# Fitting a nanobody to thioredoxin

The surface of thioredoxin that this nanobody covers is built mostly from loops, with a stretch of helix alongside. It presents a tryptophan, several aliphatic side chains and glycines, and a few polar and acidic groups.

The target sequence: MAKVTLIHASWCTACPAARRFWKDLKSEYDFEYEEIDVETPEGQALIDKYGIVGVPTTIIDGEVAFTGLPKKADAISRIS

The starting nanobody: QVQLQESGGGLVEAGGSLRLSCLGSGLDFSLALAGWFRQAPGKEREFVASIIISKGLTNYADSVKGRFTISRDNAKNTVYLQMSSLKPEDTAVYYCAGQGEYSGVVWGQGTQVTVSS

Co-folded model of the target and the binder:
């Protein structure tokens, strides 16, 4: 089962669409999902660990998988 | 439309200092998140430092902690990387990357930093 972590920020205008995308995908596919605000201590640790350049950023199974809003087919491929 | 331009690179002796600048430009563009990355010959690009502009929250790679300082000047839409105690291992092309509230991530063209021993 894949683990998907979406890194987001309140000032990020593209982030609501990414959050909706992953929540909708969660209703169709079985994966672990969490959202982490980049401005929290946990989010800051992820910037350090993965070299995050911007938000939204999606980490899947310990690797940066997407920056920005993913295409659905690509996201399905990564969680399968 | 949105652009980042680095400056301040050059040749410096080990132990020396340089300050890199990253100027953001474009209509209605204000940086919200900015960072510095570097790429040495034959290596992958690596994270150096980042700043969340509104909060002044900074992060640094372990290899540069205590030697490099990221800062900003919001009036100039500019982010800085103050590099001190430079080592030959710091030799790389340094890239600025950033994101505004209404933009995706933008990268600069890079500025060369060469540290001689």
């Amino acid at each position: 089962m894949a683990k998907v972590t979406l890194i987001h920020a309140s000032w990020c205008t593209a982030c609501p669409a990414a959050r909706r995308f992953w929540k909708d995908l969660k209703s169709e596919y079985d994966f672990e999902y969490e959202e982490i605000d980049v401005e929290t201590p946990e989010g800051q640790a992820l910037i350090d660990k993965y070299g995050i350049v911007g938000v939204p950023t999606t980490i899947i199974d310990g690797e940066v998988a997407f920056t920005g809003l993913p295409k659905k087919a690509d996201a399905i491929s990564r969680i399968s | 439309q949105v652009q980042l331009q680095e400056s301040g690179g050059g040749l410096v002796e080990a132990g020396g200092s340089l300050r890199l600048s990253c100027l953001g430009s474009g209509l209605d563009f204000s940086l919200a998140l900015a960072g510095w990355f570097r790429q040495a010959p034959g290596k992958e690009r690596e994270f150096v430092a980042s700043i969340i502009i509104s909060k002044g929250l900074t992060n640094y790679a372990d290899s540069v902690k205590g030697r490099f300082t990221i800062s900003r000047d919001n009036a100039k839409n500019t982010v800085y990387l103050q590099m001190s105690s430079l080592k030959p291992e710091d030799t790389a092309v340094y890239y600025c990357a950033g994101q505004g509230e209404y933009s995706g991530v933008v990268w600069g063209q890079g500025t060369q930093v060469t540290v001689s021993s």

All structures and binding effects here are computed, not measured. Each design mutates the template, meaning the best design so far. Residues are numbered sequentially along each chain rather than by an antibody scheme.

## 1. L33M and Q99R

When you put L33M and Q99R into the binder, predicted affinity falls. In CDR1, methionine keeps leucine's contact with target W11 and adds I47, V53 and G54. In CDR3, arginine retains glutamine's hydrogen bond to the target's V55 backbone but stops packing against W11 and V55. That loss may outweigh methionine's reach.

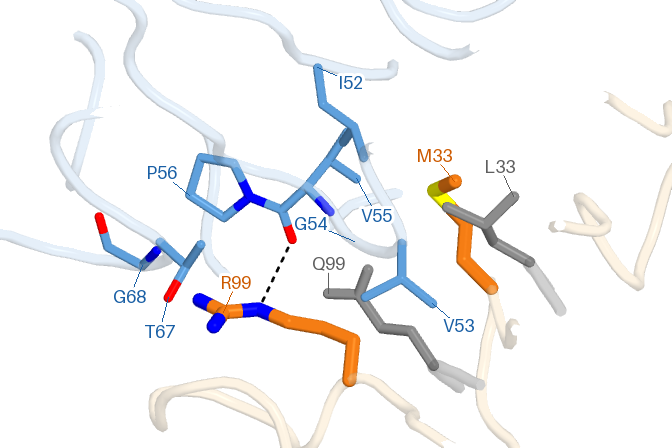
L33M and Q99R near target V53, G54 and V55, with old side chains gray, new ones orange and target residues blue. The close-ups each come from a single predicted structure, whose polar contacts are dashed; the text follows the consensus of the predictions, so the two can differ.

## 2. A32Q and Q99R

Modelled binding by the A32Q/Q99R variant trails the template's. Position 32 in CDR1 still touches target W11, but arginine again lets go of it, as does binder L33. Q99R is the shared suspect, though neither design isolates it.

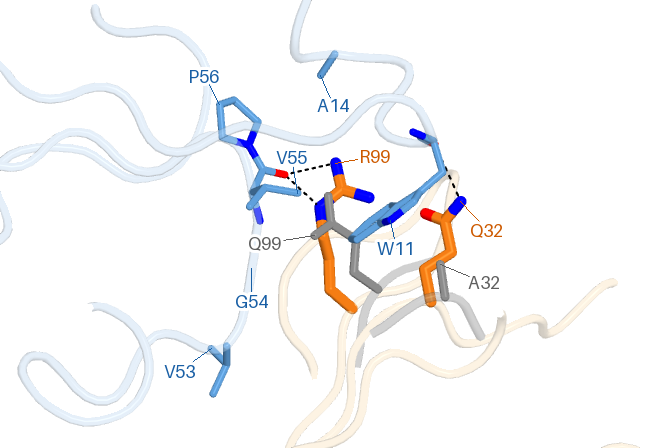
A32Q and Q99R with target W11, G54 and V55.

## 3. K55Y and Q99F

The K55Y/Q99F variant looks like a far worse binder in the model. The template's K55, in CDR2, rests against target E39, and phenylalanine cannot reproduce Q99's side-chain hydrogen bond. The variant cannot be placed reliably, however, so its contacts offer no explanation.

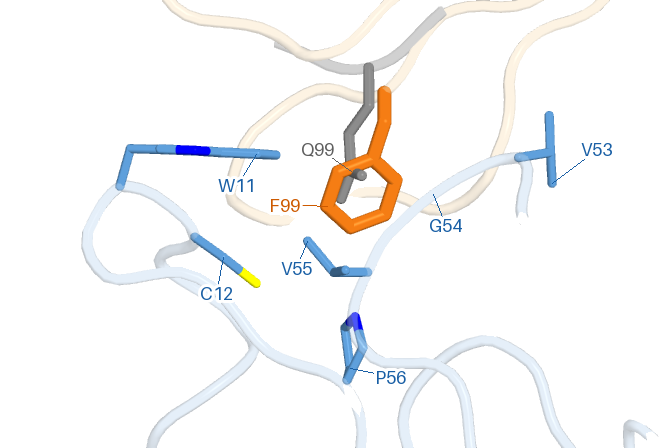
Q99F laid onto the template's pose, beside target W11 and V55.

## 4. N59V

Put N59V into CDR2, and predicted affinity rises. Asparagine hydrogen-bonds to target Q44, whereas valine lies against Q44, I47 and D48 along the helix. Nearby, binder I52 reaches target I47, and binder S54 gains a hydrogen bond to target E39. This helix seems to reward nonpolar packing over polar bonds that must compete with water. N59V joins the template.

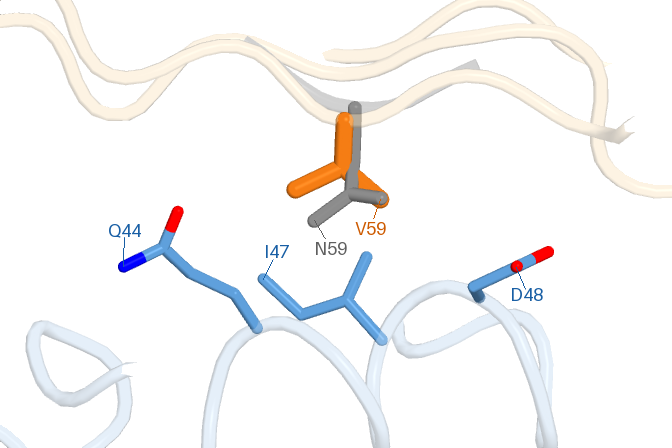
N59V beside target Q44, I47 and D48.

## 5. Y102F

Computed binding by the Y102F variant resembles the template's. Either ring at this CDR3 position leans on target T13, suggesting that the hydroxyl adds little. The template keeps tyrosine.

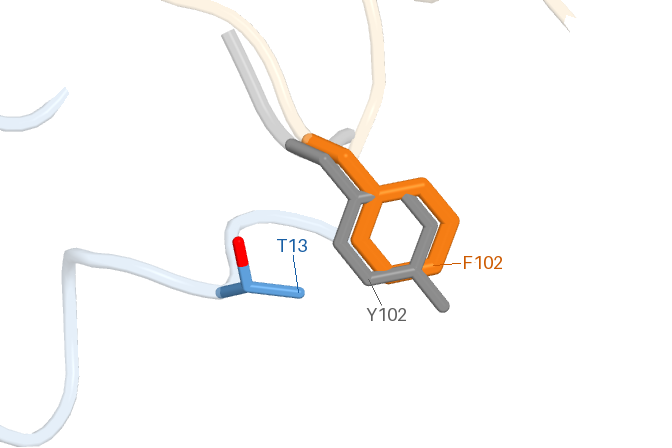
Y102F beside target T13.

## 6. L57P and Q99F

The L57P/Q99F variant is predicted to be a much poorer binder. In the template, CDR2's L57 touches target E39 and Q44, but the variant has no trustworthy pose to compare. Proline could distort the loop, and Q99F again removes a hydrogen-bonding amide. Either could be responsible.

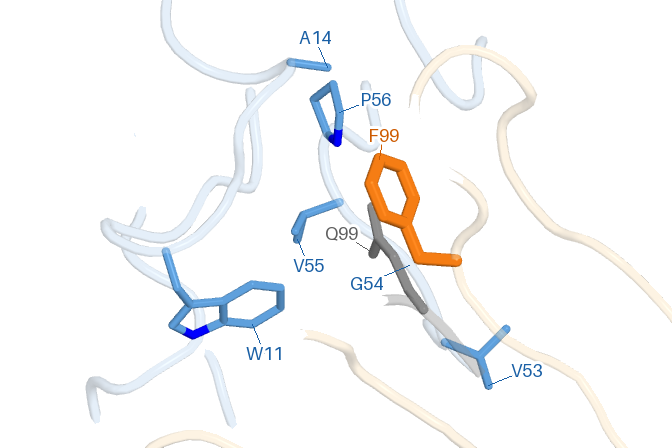
Q99F with target W11, G54 and V55.

## 7. L33F

With L33F in the binder, predicted affinity holds. The ring adds target I47 and V53 to leucine's contacts with W11 and G54. Meanwhile, binder I52 leaves target I47, and binder S54 loses its bond to target E39. Gains and losses may cancel, and the template is unchanged.

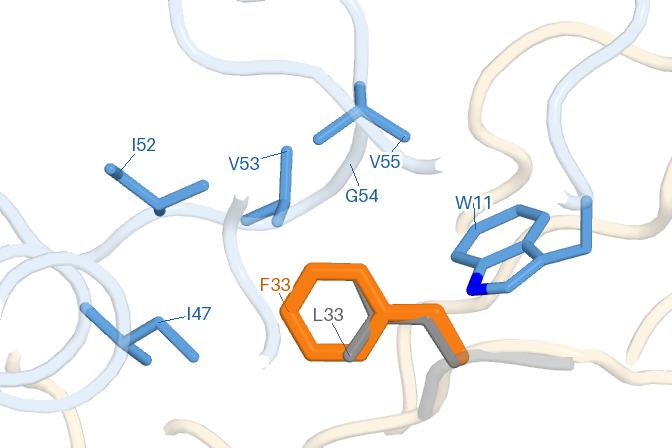
L33F among target W11, I47, V53 and G54.

## 8. S54G and Y102G

Modelled binding by the S54G/Y102G variant is about level with the template's. S54G removes the hydrogen bond to target E39. G102 only grazes target T13, and binder E101 loses a hydrogen bond there too. These contacts appear dispensable, but neither mutation is carried forward.

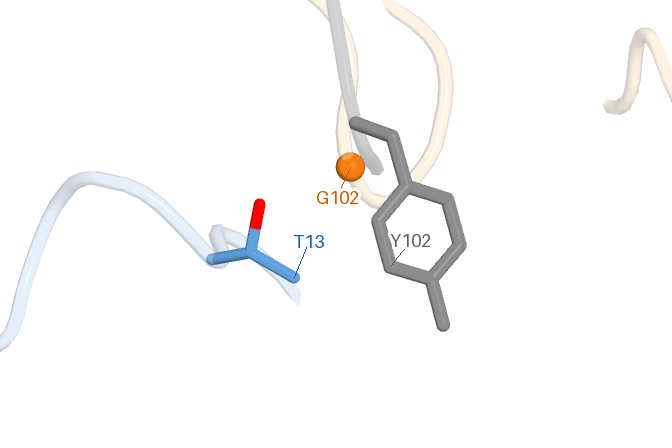
Y102G next to target T13.

## 9. Q99L

The Q99L variant looks like a far weaker binder in the prediction. Leucine still meets target G54 and V55, but the hydrogen bond to V55's backbone disappears, and target W11 loses touch with binder positions 32, 33 and 99. This lone mutation suggests that the loop's backbone needs a polar partner, which a similarly sized hydrocarbon cannot supply.

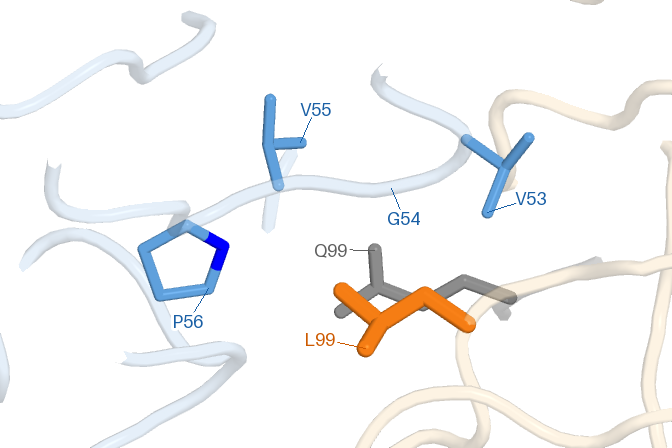
Q99L near target G54 and V55, with the old binder laid onto the new pose.

## 10. L33M and G98S

When you introduce L33M and G98S, computed affinity climbs. Flexible methionine keeps target W11 and G54 while extending to the target's V38, I47, I52 and V53. Serine in CDR3 brushes target V53, where glycine has no stable contact.

Binder Q99 trades its contact with target W11 and its V55 hydrogen bond for a backbone-to-backbone bond with V53. Binder S50 also bonds to the backbone of target I52. Better hydrophobic filling and a resettled CDR3 may both contribute, and both mutations enter the template.

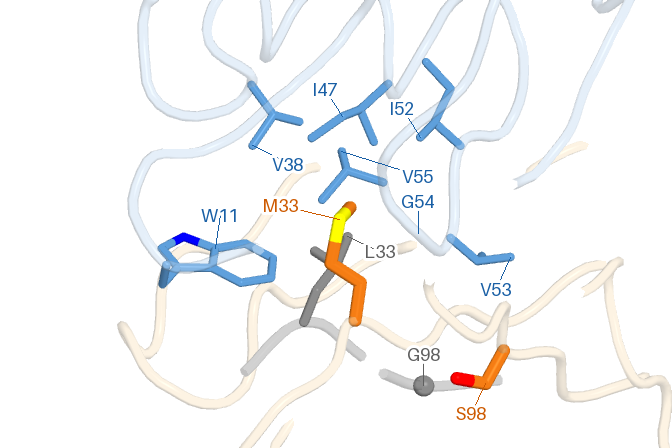
L33M and G98S with target W11, V38, I47, I52 and V53.

## 11. A32Q and S50A

Predicted binding by the A32Q/S50A variant surpasses the template's. Glutamine lightly touches target W11, which A32 no longer reaches. In CDR2, alanine gives up serine's hydrogen bond and just skims target I47 and I52. A methyl group may suit those greasy neighbours better than a hydroxyl, but such faint contacts do not really explain the gain. Both mutations are kept.

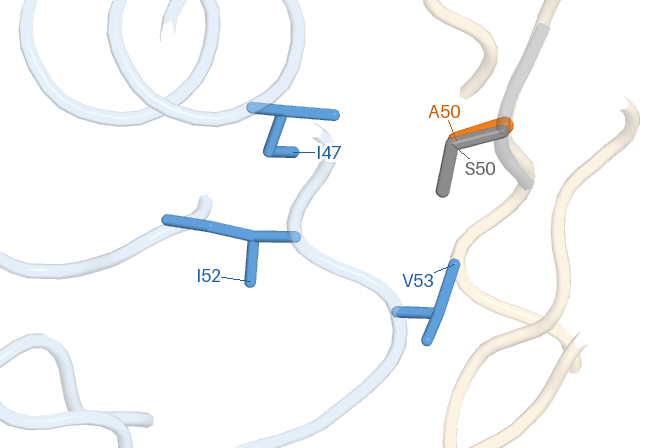
S50A near target I47, I52 and V53.

## 12. S98F and Q99Y

The S98F/Q99Y variant is expected to be a far worse binder. By now, the template's Q99 hydrogen-bonds to target T57 and the backbones of V53 and P56. Tyrosine packs in the same area but makes none of these bonds, a plausible cause of the drop. F98 finds no lasting partner, and binder M33 loses target V38 and I52.

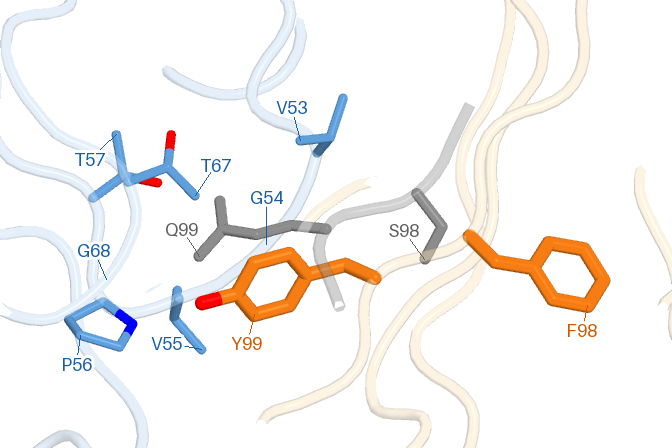
S98F and Q99Y with target V53, P56, T57 and T67.

## 13. M33F and S98G

Put M33F and S98G into the binder, and modelled affinity drops. Phenylalanine reaches the same target residues as methionine, and glycine grazes target V53 as serine does. Binder Q99, however, loses its bonds to the target's V53 and P56 backbones, so the cost may be indirect.

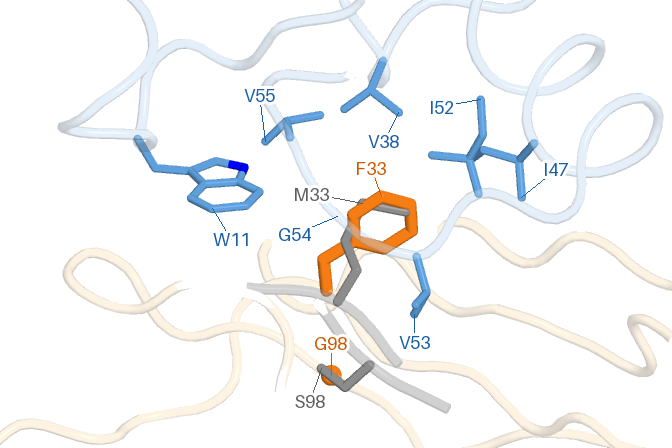
M33F and S98G among target W11, I47 and V53.

## 14. S98A and V105T

Computed binding by the S98A/V105T variant lags the template's. Position 98 stays in light contact with target V53. Further along CDR3, valine's packing against V53 gives way to threonine's glancing contact with target V53 and T67. A hydroxyl may suit that nonpolar spot poorly, though losing serine could also matter.

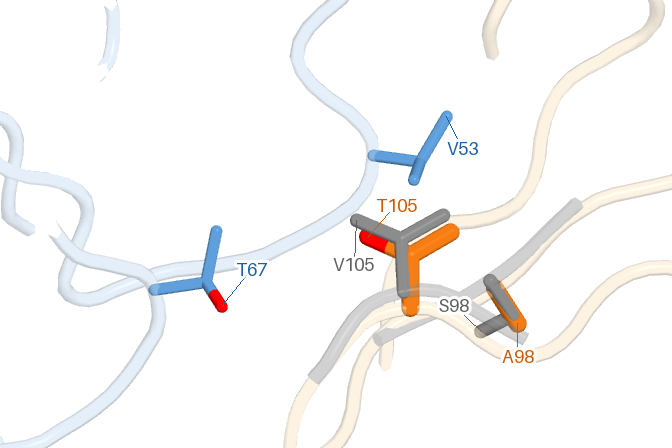
S98A and V105T beside target V53 and T67.

## 15. S98D

The S98D variant looks like a weaker binder in the model. Aspartate, like serine, hardly meets target V53, but binder Q99 loses its backbone bond to that residue. Position 98 may therefore act by shaping the loop around its neighbour.

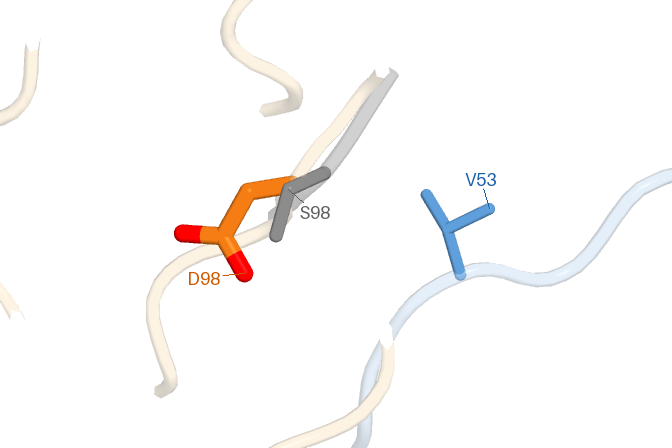
S98D beside target V53.

## 16. V105Y

When V105Y goes into the binder, predicted affinity declines. Tyrosine extends beyond target V53 to the target's I52 and T67, and hydrogen-bonds to T57 and V53's backbone. Binder Q99 loses its own bonds to those same partners, along with its T67 contact. The larger ring apparently competes with glutamine and makes a poorer substitute.

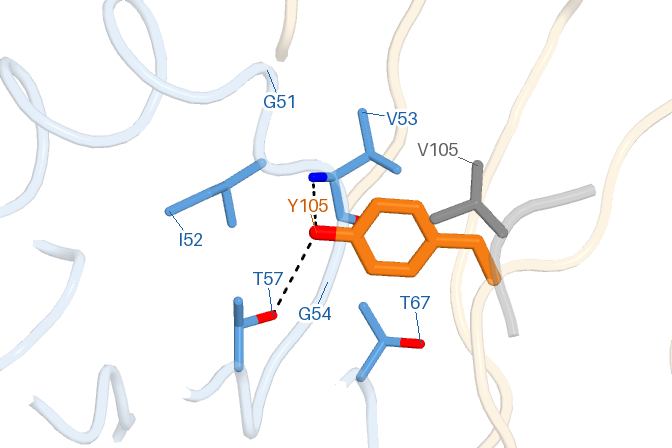
V105Y with target I52, V53, T57 and T67.

## 17. S54A and A97L

Modelled binding by the S54A/A97L variant falls short of the template's. A54 loses serine's faint contact with target W11. At the base of CDR3, leucine presses against target V53 more fully than alanine, but binder F37 loses its hold there. The added bulk may simply displace a useful framework contact.

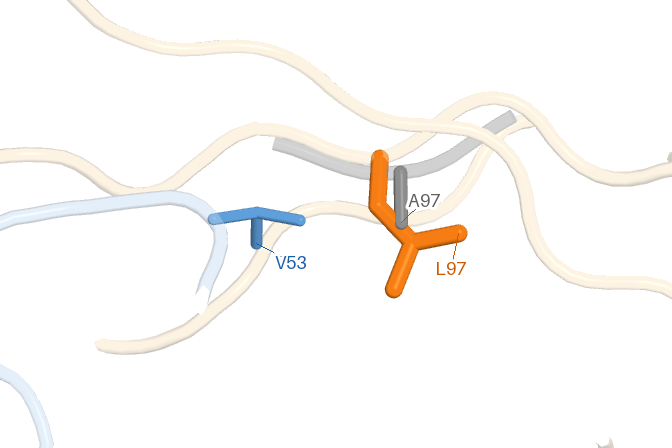
A97L beside target V53.

## What thioredoxin wants from a binder

The best overall is design 11, which carries A32Q, L33M, S50A, N59V and G98S. It has a confidently modelled interface and is predicted to bind far better than the starting nanobody.

Its sequence: QVQLQESGGGLVEAGGSLRLSCLGSGLDFSLQMAGWFRQAPGKEREFVAAIIISKGLTVYADSVKGRFTISRDNAKNTVYLQMSSLKPEDTAVYYCASQGEYSGVVWGQGTQVTVSS

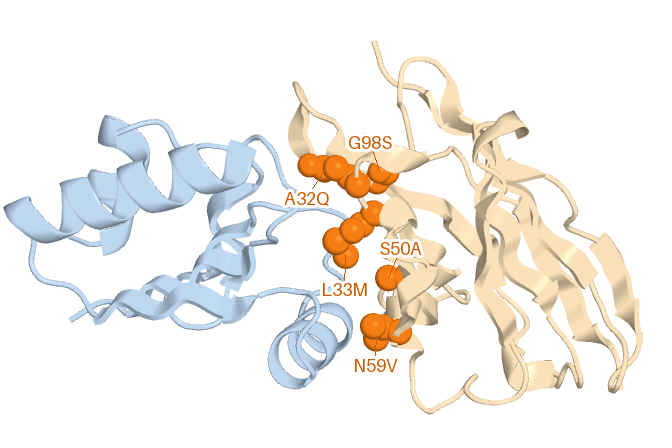
The final complex, with thioredoxin pale blue, the binder pale orange and the mutated side chains as orange spheres.

The predictions favor a hydrophobic centre next to a well-placed polar anchor. Binder M33 spans the patch formed by target W11, V38, I47, I52 and V53. A compact nonpolar valine at binder position 59 joins framework F47 on the helix, while binder F37 and V105 cover target V53. The anchor is binder Q99, hydrogen-bonded to target T57 and the preceding loop's backbone, with serine the preferred neighbour at 98. Binder Q32 and A50 help as a pair, whereas the side chains at 54 and 102 seem to matter little.

The predictions disfavor replacing Q99, whether with leucine alone or with arginine or an aromatic ring alongside other mutations. They also argue against aspartate at 98 and extra bulk at 105, and possibly at 97. On this surface, a new contact appears to be worth little if it displaces an established one.